The target, an Smr/MutS family protein from Myxococcia: MPPPAGGRAFVSPSKAAEPLLLEREANGLVLGKRPKAHRSILDALEDPRLEVDAKCDLHGHTAREAEREVLRFVRECQSRGKRWVLIIVGKGKHSAGGKPTLQSSVADALAKRAPARYVLAFRTAPRHLGGAGALVARLVDRL

The starting binder, a nanobody: QVQLQESGGGLVQPGGSLRLSCAASGTDFSFSTMGWYRQAPGKERELVASILSSGAAKYAESVEGRFTISRDNVKNTLYLQMNSLKPEDTAMYYCRDNYTDSWGQGTQVTVSS

In silico complex, binder last:
């Protein structure tokens, strides 16, 4: 059965994106971005008036569950033309024994090659969107 | 447009059971992370249980082992089975679709001895 012609936005496997560049600050803030992300996108991630098109609430789940869900979330949102999305991870307690927080695990997951196909940049959300308890992401535009 | 409608609340004695339902329409329900939240008088709204689109579930510590969240992606319905109810479970219970950031209007659960 051939796939439907003229369907949804298509991400070519032969042009898979490189992992996002992930920057972490001592205060726990994170920024993930494509190497040449446009400054206007980076500025918008910090905008105190930023509004999001969809949300995914992952707090209370394991890192493995969250990693799978966030990949599905960004892929589905991108295919539906969503541009700004919020990923709620909770403010998390510091991990005992060196385990990463859920925020750290989800940020690592978003930067991997598979989710990077759908994401231009992400960062710790501004305060009005949950601050350290969330990540806000700009997705690749739909064709 | 997403609409969420809770049902199944009521008055029950301690130790009793209730099953809450949340009918969803106008949404891609099968792709959403869904949750049950509750708010008791004078308290902040708190998460009771959440369920990912994959079916993976998580519970507040106070309800684990007594409550079960589930979803029926064919009927677009979210459920909360509440067993061994305690007076502390008395609250307005809300269904939430996190994908659209939509809330139901709530259903009251009252556990009274």
């Amino acid at each position: 059965m051939p796939p439907p012609a003229g369907g949804r936005a298509f991400v070519s496997p032969s042009k898979a994106a490189e992992p996002l560049l992930l920057e972490r600050e001592a205060n726990g803030l994170v920024l993930g971005k494509r190497p040449k992300a446009h400054r206007s996108i980076l500025d918008a991630l910090e905008d105190p008036r930023l509004e999001v098109d969809a949300k995914c609430d992952l707090h209370g789940h394991t890192a493995r569950e969250a990693e799978r869900e966030v990949l599905r979330f960004v892929r589905e949102c991108q295919s539906r033309g969503k541009r700004w999305v919020l990923i709620i991870v909770g403010k998390g307690k510091h991990s005992a024994g060196g385990k990463p927080t859920l925020q750290s695990s989800v940020a690592d997951a978003l930067a991997k090659r598979a989710p990077a196909r759908y994401v231009l940049a992400f960062r710790t959300a501004p305060r009005h969107l949950g601050g350290a308890g969330a990540l806000v992401a700009r997705l690749v535009d739909r064709l | 447009q997403v609409q969420l409608q809770e049902s199944g609340g009521g008055l029950v004695q301690p130790g009793g059971s209730l099953r809450l339902s949340c009918a969803a329409s106008g949404t891609d329900f099968s792709f959403s992370t869904m949750g049950w939240y509750r708010q008791a008088p004078g308290k902040e709204r708190e998460l009771v249980a959440s369920i990912l689109s994959s079916g993976a579930a998580k519970y507040a510590e106070s309800v684990e082992g007594r409550f079960t969240i589930s979803r029926d992606n064919v009927k677009n319905t979210l459920y909360l089975q509440m067993n061994s109810l305690k007076p502390e479970d008395t609250a307005m219970y809300y269904c939430r679709d996190n994908y659209t950031d939509s809330w139901g209007q709530g259903t009251q659960v009252t556990v009274s001895s």

The site spans a target strand (Ala54 to Asp57), the following loop (Leu58 to His61) and a helical face carrying Glu65, Glu69, Arg72, Phe73, Glu76, Cys77 and Arg80. All three of the nanobody's binding loops, or CDRs, meet this charge-rich surface. Residues are numbered sequentially along each chain, without an antibody scheme.

Every structure and every effect on binding here comes from a computational model, not from measurement. Each candidate makes one substitution in the best design so far, called the reference.

## Asp101 to Trp

In the binder's CDR3, Asp101 rests against target Lys55 and forms a salt bridge with it. What happens with a large aromatic ring in its place?

Prediction: Computed binding goes down, and the model cannot place the candidate confidently. Tryptophan has no charge to pair with the lysine, which may explain the loss, though its bulk could also matter.

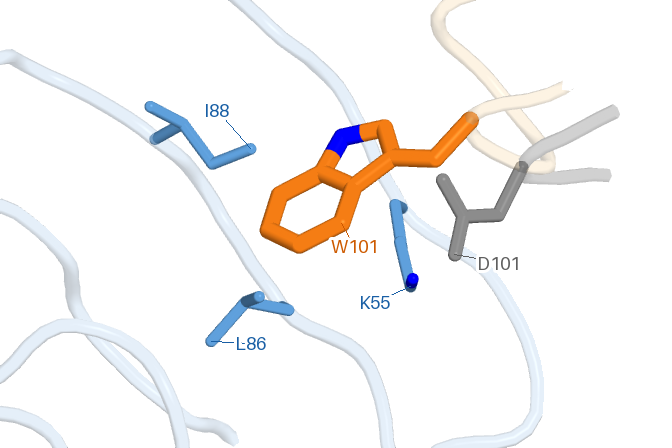
Asp101 to Trp, with the old side chain in gray, the new one in orange and target Lys55, Leu86 and Ile88 in blue. Throughout, dashed lines are the polar contacts of just the one model drawn; the text follows the consensus of the predictions, so the two can differ.

## Lys58 to Arg

Binder Lys58, in CDR2, touches Gly60 in the target loop. Does a different positive side chain change anything?

Prediction: The candidate comes out ahead and becomes the reference. Arg58 lies along target His59, Gly60 and His61, hydrogen bonding to both the backbone and side chain of His59. Broader contact with the loop is the likely benefit.

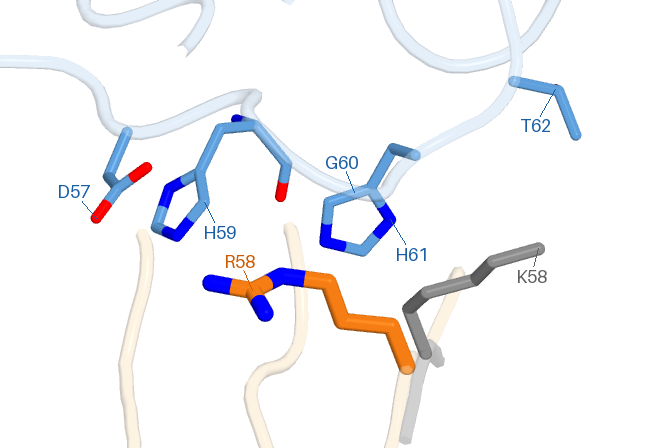
Lys58 to Arg beside target His59, Gly60 and His61.

## Tyr99 to Ala

The ring of CDR3's Tyr99 sits against target Ala54, Phe73 and Cys77. How does a lone methyl group compare?

Prediction: Modelled affinity decreases. Ala99 makes a backbone hydrogen bond with target Lys55, and binder Thr33 gains contact with target Asp57, but neither seems to compensate for uncovering the hydrophobic patch.

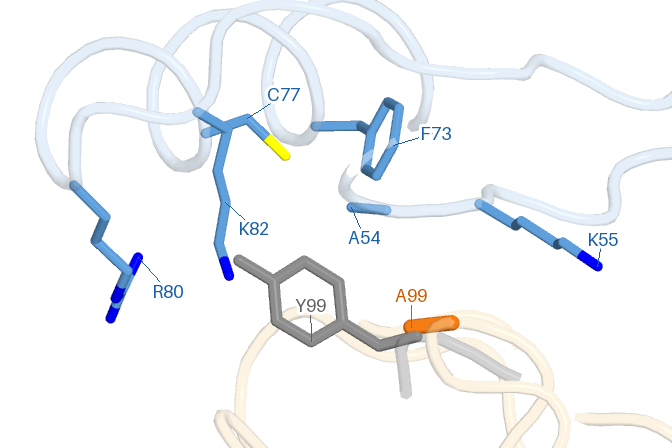
Tyr99 to Ala with target Ala54, Lys55, Phe73 and Cys77.

## Phe31 to Leu

Phe31, in CDR1, leans on target Glu76 and Arg80. What if it stays hydrophobic but loses its ring?

Prediction: The candidate ranks about the same, so the reference keeps Phe31. Leucine reaches the same residues, and binder Thr33 picks up contact with target Asp57. Packing on these long side chains apparently does not require an aromatic group.

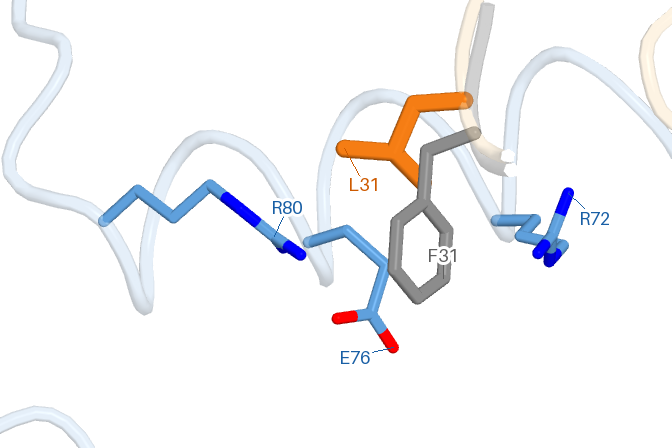
Phe31 to Leu near target Arg72, Glu76 and Arg80.

## Thr33 to Asn

Also in CDR1, Thr33 contacts target Glu69 in the reference. How does a more polar amide fare here?

Prediction: It ranks worse. The modelled complex is too uncertain to show why, although threonine's compact, branched shape may simply fit the space better.

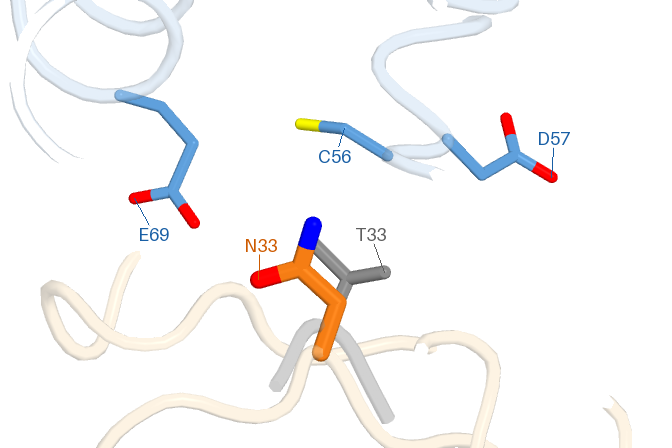
Thr33 to Asn alongside target Cys56, Asp57 and Glu69.

## Leu52 to Asn

CDR2's Leu52 nestles against target His61, Glu65 and Glu69, where loop meets helix. What does a polar residue of similar size do among these polar neighbors?

Prediction: Computed binding drops sharply, and no reliable arrangement emerges. Even polar residues offer nonpolar surface, and leucine probably packs on the histidine ring and the glutamates' carbon stems in a way asparagine cannot.

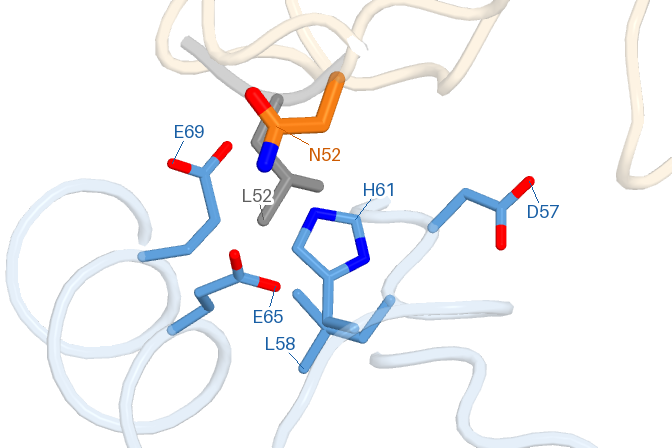
Leu52 to Asn among target His61, Glu65 and Glu69.

## Ala56 to Pro

Binder Ala56 touches target Glu65. Does a rigid proline at this point in CDR2 make a difference?

Prediction: Expected affinity is essentially unchanged, and Ala56 stays. Proline keeps the Glu65 contact, while binder Ser54 gains a hydrogen bond to target Glu69. The position seems to accept either compact residue, and the extra bond brings no clear advantage.

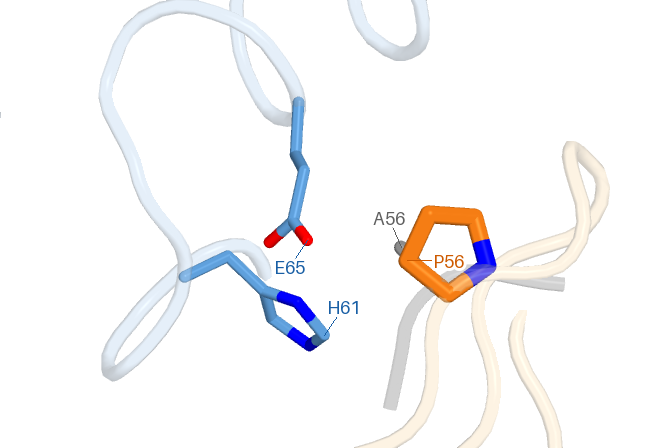
Ala56 to Pro next to target His61 and Glu65.

## Leu52 to Ala

This substitution shortens binder Leu52, which contacts target His61, Glu65 and Glu69. How does a small nonpolar side chain perform?

Prediction: The candidate is less likely to bind, by the model, and its placement is uncertain. Alanine is presumably too short to fill the space between loop and helix.

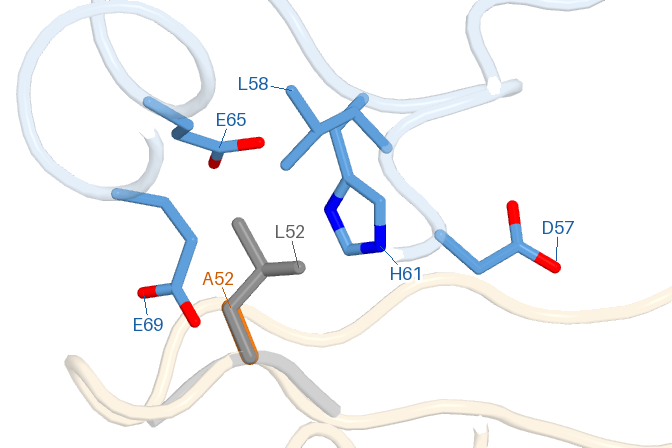
Leu52 to Ala, overlaid on the earlier design's pose, with target His61, Glu65 and Glu69.

## Leu52 to Phe

Binder Leu52 can also grow while staying hydrophobic. What happens when phenylalanine takes its place against target His61, Glu65 and Glu69?

Prediction: The candidate falls far behind, with no trustworthy geometry to inspect. The ring may be too bulky or too flat. Together with asparagine and alanine, it suggests a spot that selects for leucine's size and shape as well as its nonpolar character.

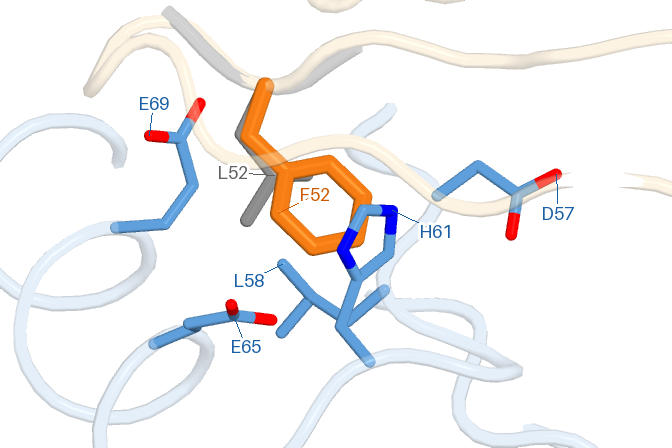
Leu52 to Phe, overlaid on the earlier design's pose, with target His61, Glu65 and Glu69.

## Phe31 to Arg

Binder Phe31 lies against both an acid and a base, target Glu76 and Arg80. How is a positive charge received there?

Prediction: Modelled affinity decreases steeply, and the model settles on no convincing complex. Arginine could in principle pair with Glu76, but repulsion from target Arg72 and Arg80 may outweigh that. It also gives up the hydrophobic character that phenylalanine and leucine share.

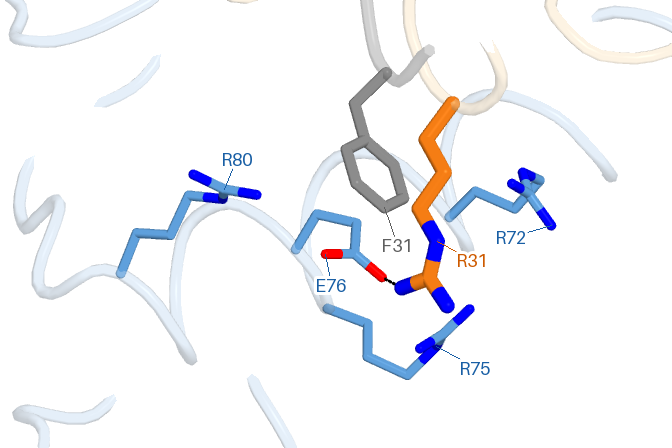
Phe31 to Arg with target Arg72, Arg75, Glu76 and Arg80.

## Ser54 to Gly

CDR2's Ser54 only grazes target Glu69 and Arg72. Does removing its side chain matter?

Prediction: Computed binding goes down, leaving the binder's position in doubt. Such light contacts do not explain the loss. One possibility is that glycine loosens the turn holding neighboring Ser53, which hydrogen bonds to both of those target residues.

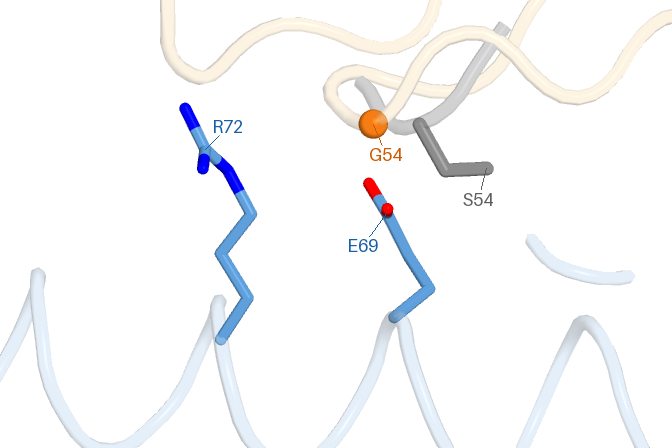
Ser54 to Gly near target Glu69 and Arg72.

## Arg58 to Gln

Binder Arg58 hydrogen bonds to target His59 and covers the loop through His61. What comes of a shorter, neutral glutamine?

Prediction: This candidate ranks better and takes over as the reference. Gln58 keeps contact with target Gly60 and His61 but drops the bonds to His59, so neither those bonds nor the charge appears necessary. Reaching His61 may be what sets both arginine and glutamine above lysine, though the contacts leave glutamine's further gain unexplained.

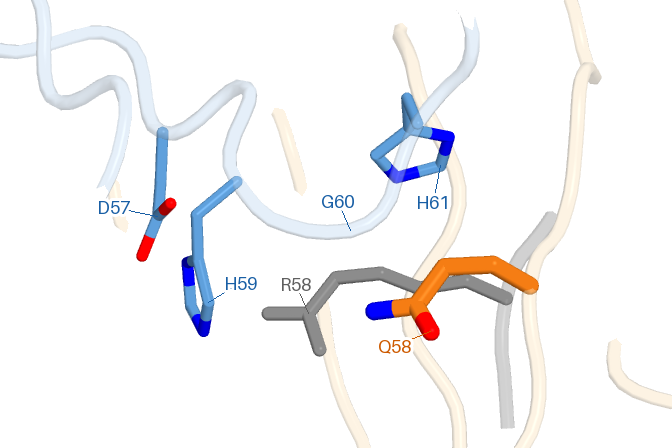
Arg58 to Gln beside target His59, Gly60 and His61.

## Tyr99 to Leu

In this reference, binder Tyr99 presses on target Ala54 and Phe73 and shares a backbone hydrogen bond with target Lys55. How does a branched hydrophobic side chain compare with the ring?

Prediction: The model finds it much less likely to bind and offers no dependable contacts. Since alanine also lost ground, this patch probably favors a broad aromatic surface over hydrophobicity alone.

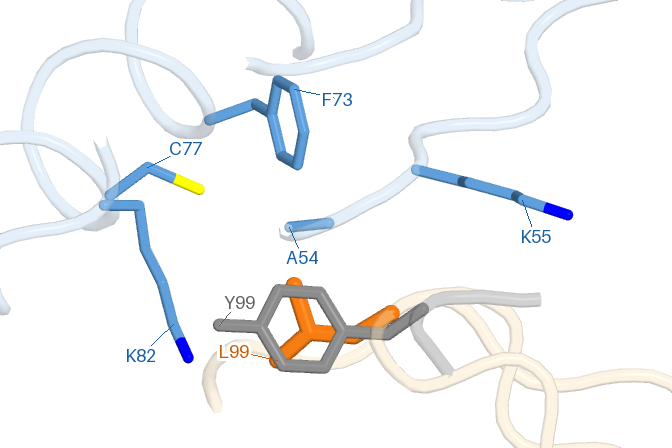
Tyr99 to Leu with target Ala54, Lys55, Phe73 and Cys77.

## Asn98 to Ser

Asn98, in CDR3, sits against target Asp57. What is the effect of a smaller polar residue?

Prediction: Expected affinity increases greatly, making this the new reference. Ser98 just brushes target Lys55, Cys56 and Asp57, while binder Phe31 gains contact with target Arg72. The smaller side chain may relieve crowding at the strand and let the nanobody settle more comfortably, but the local contacts alone do not account for so large a gain.

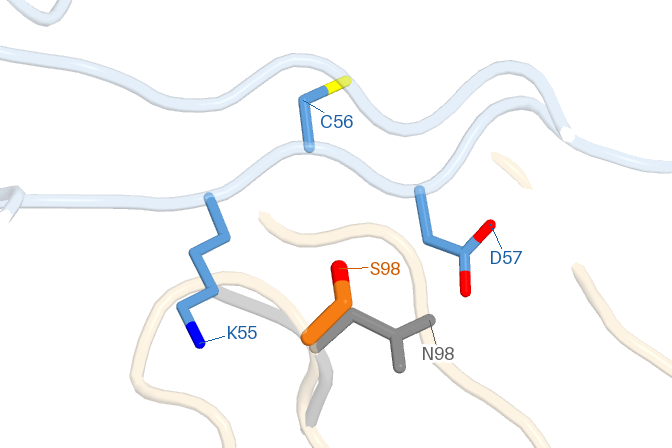
Asn98 to Ser alongside target Lys55, Cys56 and Asp57.

## Ser50 to His

In CDR2, Ser50 hydrogen bonds to target His61. What happens with histidine, which is larger and can also form such bonds?

Prediction: It comes out behind, so Ser50 remains. His50 keeps the bond and adds contact with target Asp57. Binder Thr33 gains a hydrogen bond to that residue's backbone and touches target Glu69, but binder Phe31 loses its contact with target Arg72. The extra bulk may shift the binder at a cost the new contacts cannot repay.

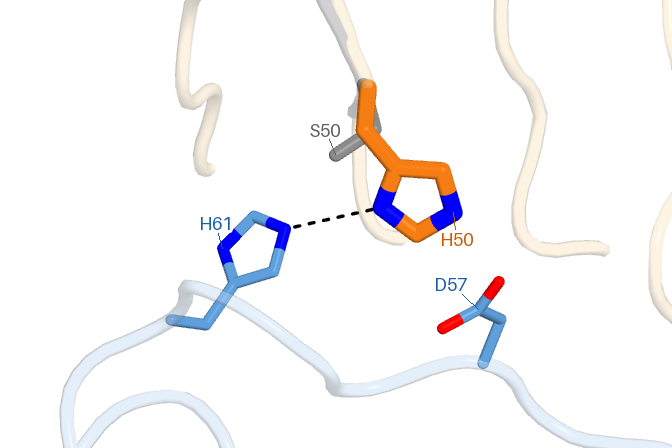
Ser50 to His with target Asp57 and His61.

## What this target wants

The best design carries Lys58 to Gln, reached by way of arginine, and Asn98 to Ser. It ranks far better than the start in the prediction, and its interface is modelled with confidence.

Its sequence: QVQLQESGGGLVQPGGSLRLSCAASGTDFSFSTMGWYRQAPGKERELVASILSSGAAQYAESVEGRFTISRDNVKNTLYLQMNSLKPEDTAMYYCRDSYTDSWGQGTQVTVSS

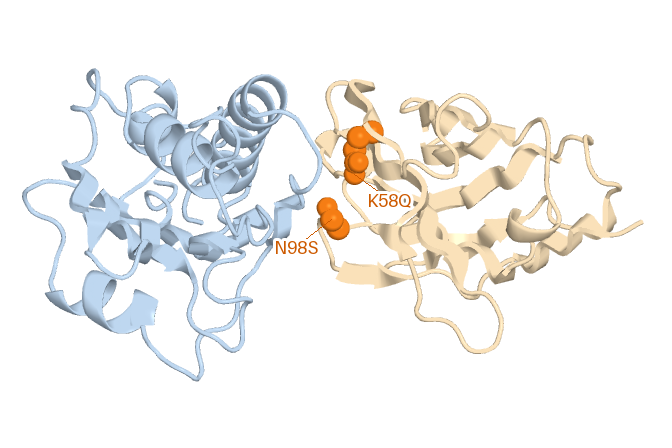
The whole final complex, with the target in pale blue, the binder in pale orange and the changed side chains, Gln58 and Ser98, as orange spheres.

The predictions favor well-fitted hydrophobic side chains on the binder, despite the site's many charges. Leu52 suits the junction of target His61, Glu65 and Glu69, and the aromatic Tyr99 covers target Ala54, Phe73 and Cys77. Binder position 31 is less particular about shape, accepting phenylalanine or leucine against the helix.

Polar contacts surround these anchors. Binder Asp28, Arg96 and Asp101 form salt bridges with target Arg80, Asp57 and Lys55 respectively, and binder Ser53 hydrogen bonds to target Glu69 and Arg72, although only Asp101 was tested among these. Elsewhere on the binder, the model prefers glutamine at 58, threonine at 33 and serine at 50, 54 and 98, with either alanine or proline at 56.

The predictions argue against resizing Leu52 or making it polar, removing the ring of Tyr99, or trading Asp101 for a bulky neutral residue. They also disfavor arginine at 31, glycine at 54 and extra bulk at 50 or 98, where a small side chain ranks better than a larger one that touches more of the target.